# A minibinder against a HotDog domain protein

The surface this binder covers, on a HotDog domain-containing protein from Sordariales, takes in a helical stretch near the N-terminus, the loop after it, a hydrophobic loop from mid-chain and the C-terminal tail. The binder has 88 residues and four helices.

Target sequence: MATDKDAEFVTGEARARLMFEQTKVLASSGLEYTNPLIPHLSLLSTTLTPTPKCTFLYTVQQAHTNRLNTLHGGCIATLFDYCTSVAVSLVSKPGFWEFVGVSRTLNTTYLRPAEVGAEVEIECEVVAIGRQLAQLRGTMRRRGGGGEVFATCEHGKFNMDARGKM

Starting binder: MKTPEEQVDEQVAKLKETLKKIEATGDYSIEKFNEYGLELVKDIYIVIRQQPDKAEEIAELFLAVVPDERLYRIMKMRLKFLIYSQGI

Predicted complex (target, then binder):
Amino acid sequence: MATDKDAEFVTGEARARLMFEQTKVLASSGLEYTNPLIPHLSLLSTTLTPTPKCTFLYTVQQAHTNRLNTLHGGCIATLFDYCTSVAVSLVSKPGFWEFVGVSRTLNTTYLRPAEVGAEVEIECEVVAIGRQLAQLRGTMRRRGGGGEVFATCEHGKFNMDARGKM
Amino acid sequence: MKTPEEQVDEQVAKLKETLKKIEATGDYSIEKFNEYGLELVKDIYIVIRQQPDKAEEIAELFLAVVPDERLYRIMKMRLKFLIYSQGI
């Protein structure tokens, strides 16, 4: 993977898009916990500066709600876990977070309920990343809603590239 | 009902057919490979999940039939991500 063309292919915004596209294809298999959520996500944007960010759109589904008909706290945590992990792929490459790591902490703060049909933007940012540890931040906001924040997340990840044997 | 080994062989044959389609176009771009190949990646993943302790061995069987070096690197990147990514 040493050419300029190979580097563009395996890094940056293209890598994040490829990760998400592959996840969407795999979601129809039904083999992973997150698969039922993925069809309801779309990747709205990516940016690399001033910090790496990606933003997803998610529409609250009835099946994802608690008994109060609002988005379940566990579902919120799961969406943050996946979506902020895609942000790591914006800066990953062979030899640097190639496999986007594993979660060490996932701290979610629930601020306001999100009703069925709410359009939620999930903004995901790489706050800091070194060879071993990454700190990610997520914010769920109502799309077009004047700043209403449903939840926030601080997500700490540990790099696991050393496990790759191929 | 097919054995896991028969399922691997079936998916290797599907990869060969996909490679023939790419070869027929003369376009070895990642965009063309994605057009034909993403569902095949899903099928390979399903096979790997049936035998997770052999994931690397199974992946090498699929990679062994990819003749173009660029496509080999792309497929290897995708399979490595499937096998070693635990970020969810």

All structures and binding effects here are computed, not measured. Each trial alters the incumbent, the best design so far, and is compared with it. Target residues are labelled as such; all others are the binder's.

## The target's loops and tail

Trial 1. Arg49 lies against target Leu31 and hydrogen-bonds to its backbone, while Ile83 grazes target Met166. What does Arg49Gln/Ile83Phe do?

Prediction: The modelled interface deteriorates sharply, and the binder cannot be placed reliably. Glutamine may be too short or phenylalanine too bulky, but no contacts are available to check.

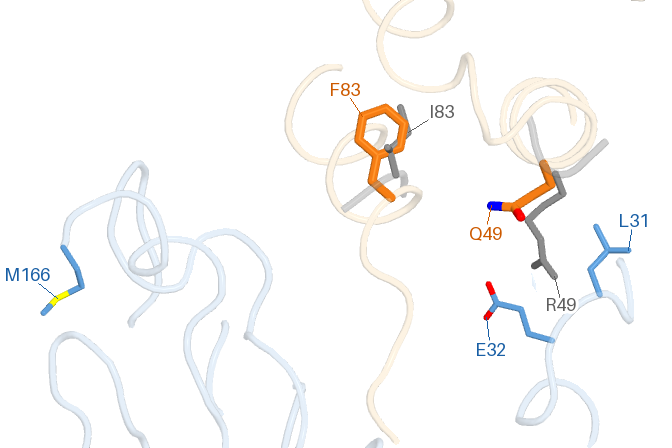
Arg49Gln/Ile83Phe, with old side chains gray and new ones orange, beside target Leu31, Glu32 and Met166 in blue. Here and below, any dashes link polar atoms that lie close in one sampled model; the description keeps to bonds found in a majority of the models.

Trial 2. Ile30 meets target Phe9, Ile46 target Ser29, and Glu56 target Lys165 and Met166. How does Ile30Val/Ile46Leu/Glu56His fare?

Prediction: It comes out far behind. Val30 and His56 make no lasting contact, Leu46 only brushes target Leu31, and Ala59 and Lys76 leave target Met166. These losses probably add up.

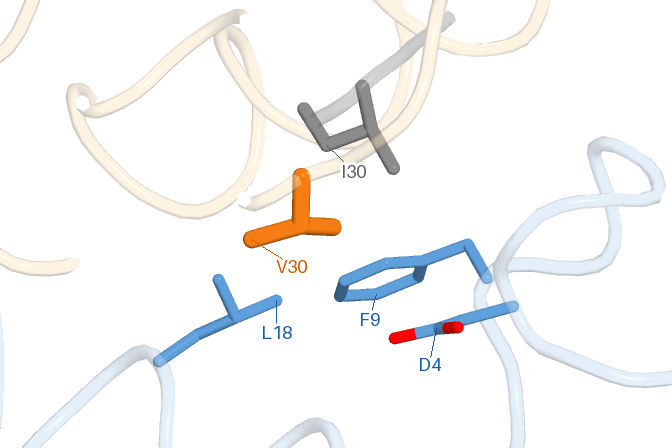
Ile30Val with target Asp4, Phe9 and Leu18.

Trial 3. Arg70 rests on target Lys5. Tyr84 contacts target Phe99 and the tail from Arg163 to Met166, hydrogen-bonding to the tail's backbone. What follows from Arg70His/Tyr84Glu?

Prediction: Binding is predicted to weaken greatly. His70 hardly reaches the target, and Glu84 keeps only target Phe99. Losing the ring that bridges loop and tail is a likely cause, though it is not tested alone.

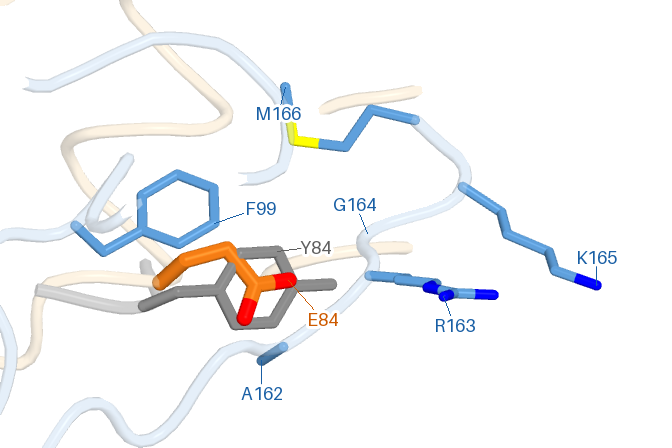
Tyr84Glu with target Phe99 and tail residues Ala162 to Met166.

Trial 4. Tyr45 sits against target Leu26, Leu31 and Glu32, hydrogen-bonding to the last, and Glu56 touches the tail. What about Tyr45Ile/Glu56Arg?

Prediction: The pair is computed to be highly unfavorable. No dependable complex emerges, so blaming the lost ring or the reversed charge is conjecture.

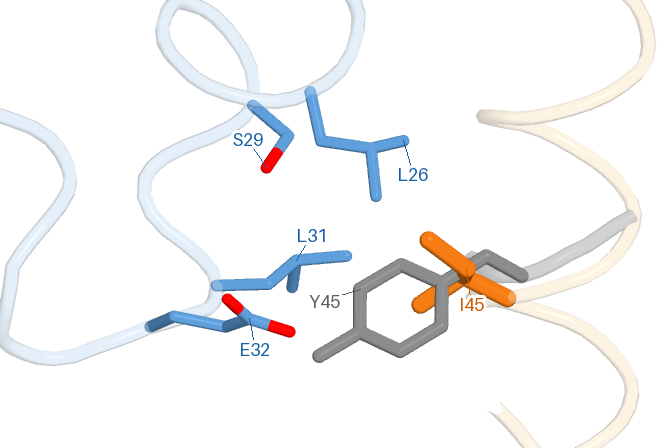
Tyr45Ile with target Leu26, Leu31 and Glu32.

Trial 5. Glu39 skims target Val25, Tyr45 hydrogen-bonds to target Glu32, and Ile46 meets target Ser29. How does Glu39Asp/Tyr45Phe/Ile46Thr compare?

Prediction: It comes out behind. Phe45 keeps target Leu26 and Glu32 but loses the hydrogen bond and target Leu31, while Asp39 and Thr46 make little or no contact. Thinner packing along helix 2 may be responsible.

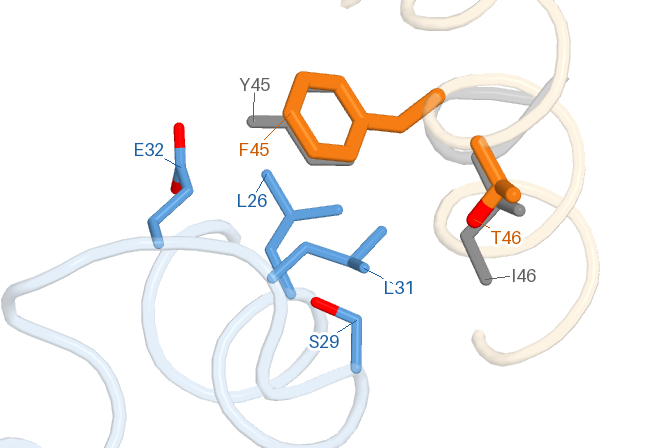
Tyr45Phe/Ile46Thr with target Leu26, Ser29, Leu31 and Glu32.

## Along the binder's fourth helix

Trial 6. Leu63 grazes target Met166, Ile74 rests on target Phe9, and Arg78 hydrogen-bonds to target Gln22. What is the effect of Leu63Phe/Ile74Lys/Arg78Ile?

Prediction: The set is predicted to weaken binding. Each new side chain contacts the same partner, but isoleucine cannot supply arginine's hydrogen bond, and Tyr84 loses its bond to target Met166. Those losses, or a charge beside target Phe9, may outweigh the added packing.

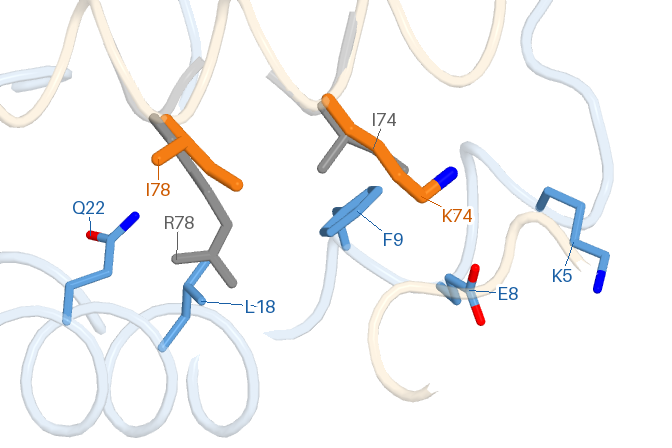
Ile74Lys/Arg78Ile with target Phe9, Leu18 and Gln22.

Trial 7. Glu56, Lys80 and Tyr84 all hold the target's tail, and Lys80 also forms a salt bridge with target Glu98. What happens with Glu56Arg/Lys80Arg/Tyr84Trp?

Prediction: The modelled interface deteriorates severely, and the binder shifts. Arg80 keeps the salt bridge and Trp84 keeps target Phe99, but both release the tail, which Arg56 only brushes. Similar chemistry apparently does not ensure a similar fit.

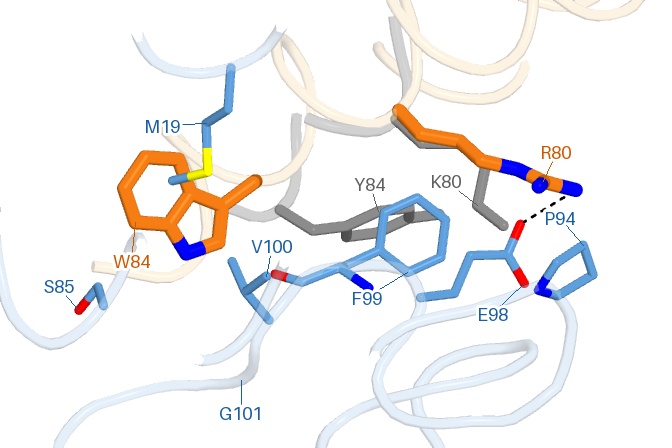
Lys80Arg/Tyr84Trp near target Glu98, Phe99 and Val100, with the old binder overlaid on the new pose.

Trial 8. Arg78 bonds to target Gln22, Ser85 skims target Phe99, and Gly87 skims target Gly101, Ser103 and Lys157. Where does Arg78Tyr/Ser85Asn/Gly87Asn land?

Prediction: It comes out about level, and the incumbent stays. Tyr78 lies against target Leu18 and Gln22, and Asn87 against target Tyr82. These gains may offset losses such as Phe81's contact with target Val100.

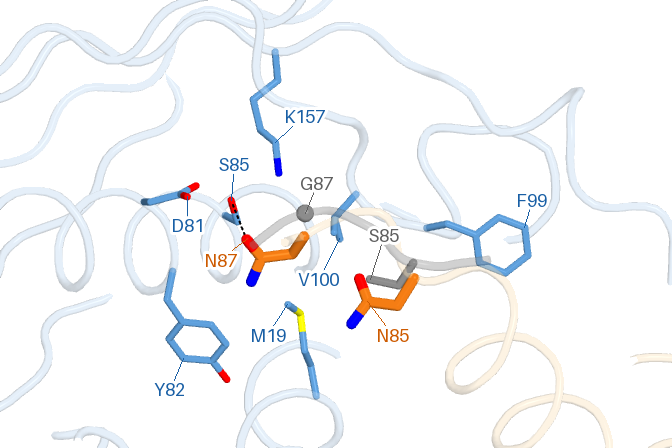
Ser85Asn/Gly87Asn with target Tyr82, Phe99 and Val100.

Trial 9. Glu39 lightly touches target Val25, and Ile74 sits on target Phe9. What does Glu39Gly/Ile74Phe do?

Prediction: It is predicted to strengthen binding greatly and becomes the incumbent. Phe74, Leu38 and Arg78 all gain contact with target Leu18, while Gly39 still only skims target Val25. The aromatic ring plausibly completes a hydrophobic cluster, though removing the glutamate may also help. The gain comes despite losing Tyr45's hydrogen bond and Lys80's salt bridge.

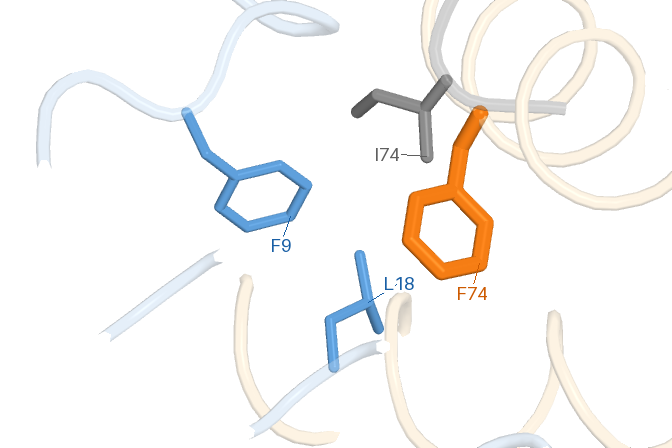
Ile74Phe with target Phe9 and Leu18.

Trial 10. Glu69 now contacts target Met1, and Ser85 target Phe99. Arg78 lies on target Leu18 and hydrogen-bonds to target Gln22. How does Glu69Met/Arg78Phe/Ser85Leu fare?

Prediction: It falls far behind. Met69 adds target Ala2 and Leu85 adds target Met19 and Val100, but Phe78 retains only a backbone hydrogen bond, and Leu38 leaves target Leu18. Disrupting that cluster may be the cost, since a ring at 78 is tolerated in trial 8.

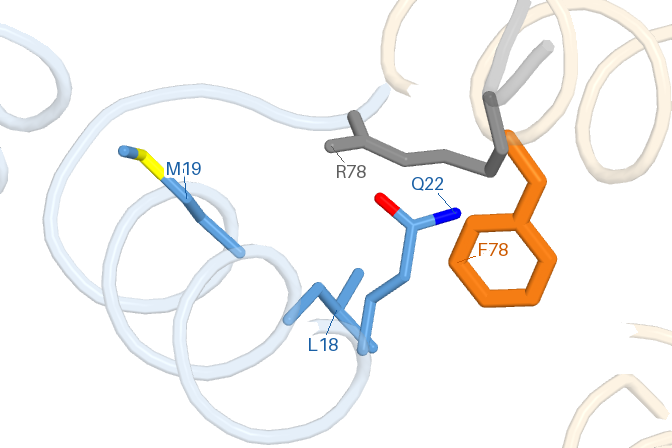
Arg78Phe with target Leu18, Met19 and Gln22.

## Behind the contact face

Trial 11. Gln11 and Thr25 in helix 1, and Tyr28 in the following loop, have no lasting target contact. What comes of Gln11Phe/Thr25Asp/Tyr28Asp?

Prediction: The modelled interface improves, making this the incumbent. None of the new residues engages the target. Tyr45 regains its bond to target Glu32 and Leu82 its contact with target Leu26, while Ile46 loses a contact and Arg49 a salt bridge. The effect is presumably indirect, and the contacts do not clearly explain it.

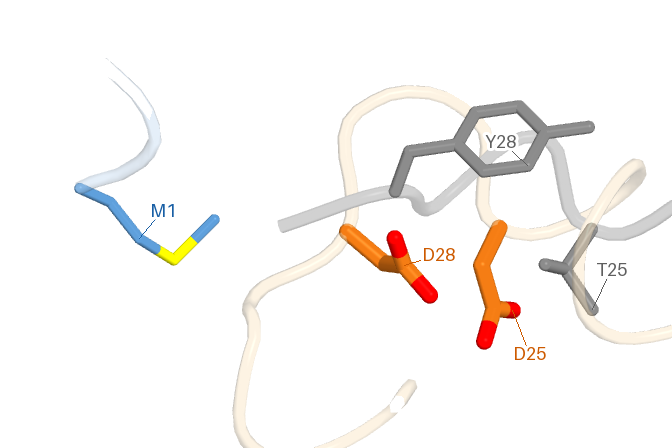
Thr25Asp/Tyr28Asp and target Met1, with the old binder overlaid on the new pose.

## The target's N-terminal helical stretch

Trial 12. Ala13 makes no lasting target contact, and Met77 rests on target Phe9. What does Ala13Lys/Met77Arg do?

Prediction: Computed binding is essentially unchanged, and neither substitution is kept. Lys13 stays off the target, while Arg77 holds target Phe9 and pairs with target Asp6. The salt bridge may only repay the cost of taking its charges from water.

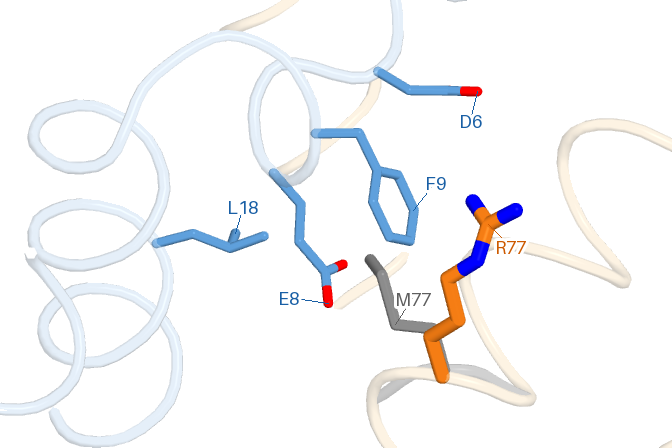
Met77Arg with target Asp6, Glu8 and Phe9.

Trial 13. Leu82 lies against target Gln22 and Leu26, and Ala13 is off the interface. What about Ala13Lys/Leu82Val?

Prediction: The result is roughly a tie, so the incumbent stands. The shorter Val82 scarcely reaches either partner, but Lys42 gains contact with target Ser29 and Tyr45 with target Glu32, perhaps compensating.

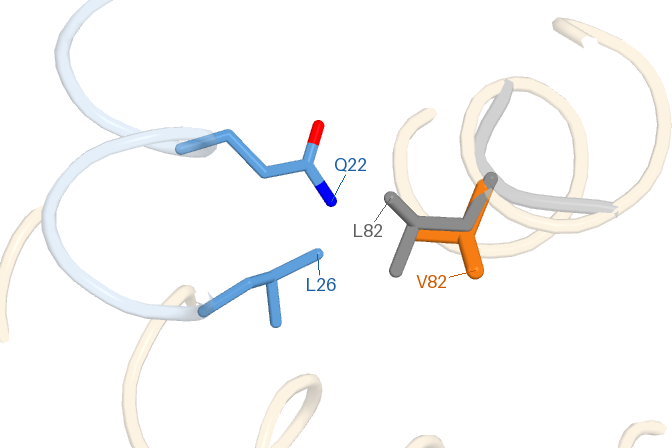
Leu82Val with target Gln22 and Leu26.

Trial 14. Gly37 has no stable target partner, Met77 meets target Phe9, and Leu82 meets target Gln22 and Leu26. How does Gly37Ala/Met77Arg/Leu82Val compare?

Prediction: The modelled interface holds about steady, and nothing carries forward. Arg77 now pairs with target Glu8, Val82 again makes faint contact, and Ala37 makes none that lasts. Positions 77 and 82 appear tolerant.

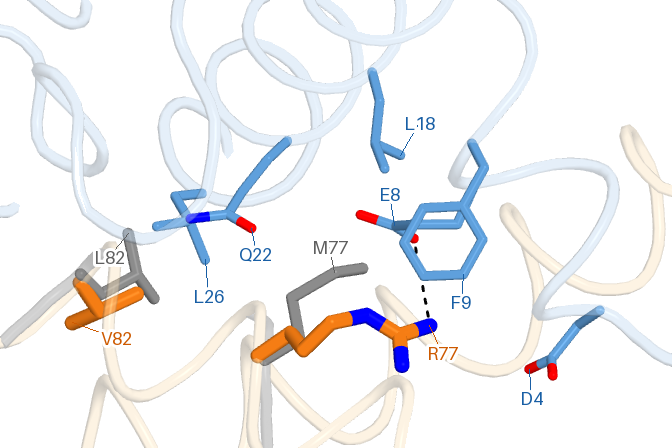
Met77Arg/Leu82Val with target Glu8, Phe9, Gln22 and Leu26.

Trial 15. Leu38 nestles among target Leu18, Glu21, Gln22 and Val25, and Lys80 lies against target Phe99 and Met166. What follows from Leu38Val/Lys80Val?

Prediction: The pair is computed to be unfavorable. Val80 keeps both partners, but Val38 loses target Leu18 and Glu21, and Lys42 loses its hydrogen bond to target Ser28. Shorter reach at 38 is a plausible cause, although Val80 may contribute.

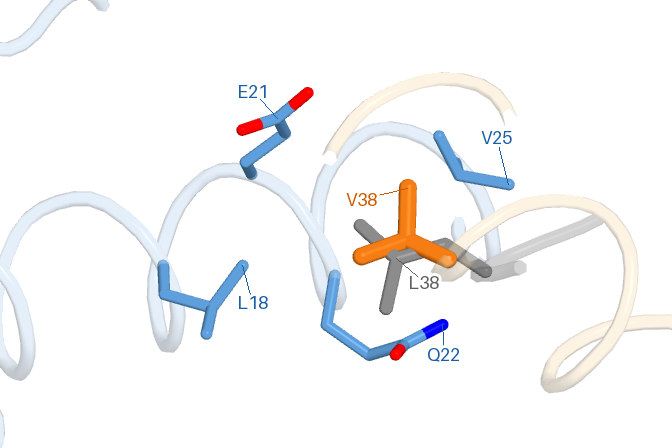
Leu38Val with target Leu18, Glu21, Gln22 and Val25.

## The whole interface

The best design is that of trial 11, carrying Gln11Phe/Thr25Asp/Tyr28Asp/Glu39Gly/Ile74Phe. It comes out far ahead of the start in the prediction, with a confidently modelled interface.

Final binder: MKTPEEQVDEFVAKLKETLKKIEADGDDSIEKFNEYGLGLVKDIYIVIRQQPDKAEEIAELFLAVVPDERLYRFMKMRLKFLIYSQGI

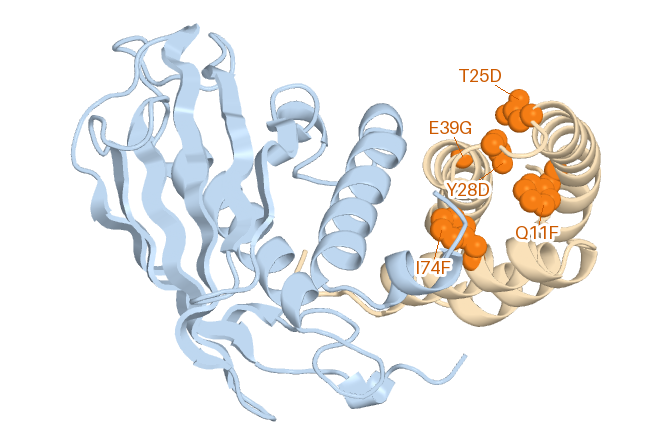
The final complex, target pale blue and binder pale orange, with side chains that differ from the start as orange spheres.

The predictions favor large hydrophobic side chains around target Leu18: leucine at 38 and phenylalanine at 74, the latter tested together with glycine at 39. Arg78 joins this cluster and hydrogen-bonds to target Gln22. They also favor tyrosine at 84, bridging target Phe99 and the tail, with Glu56, Ala59, Lys76 and Lys80 around target Met166. Phe81, never varied, covers target Met19, Phe99 and Val100. On helix 2, Lys42, Tyr45 and Arg49 combine reach with hydrogen bonding along target Val25 to Glu32.

Because every trial combines substitutions, advice on single positions is inferred. The predictions disfavor shortening 38 or 49, replacing either interface tyrosine or Glu56, and adding hydrophobic contacts at the expense of those with target Leu18 or the tail. Valine at 82 and a salt bridge from 77 are tolerated, but bring no predicted gain.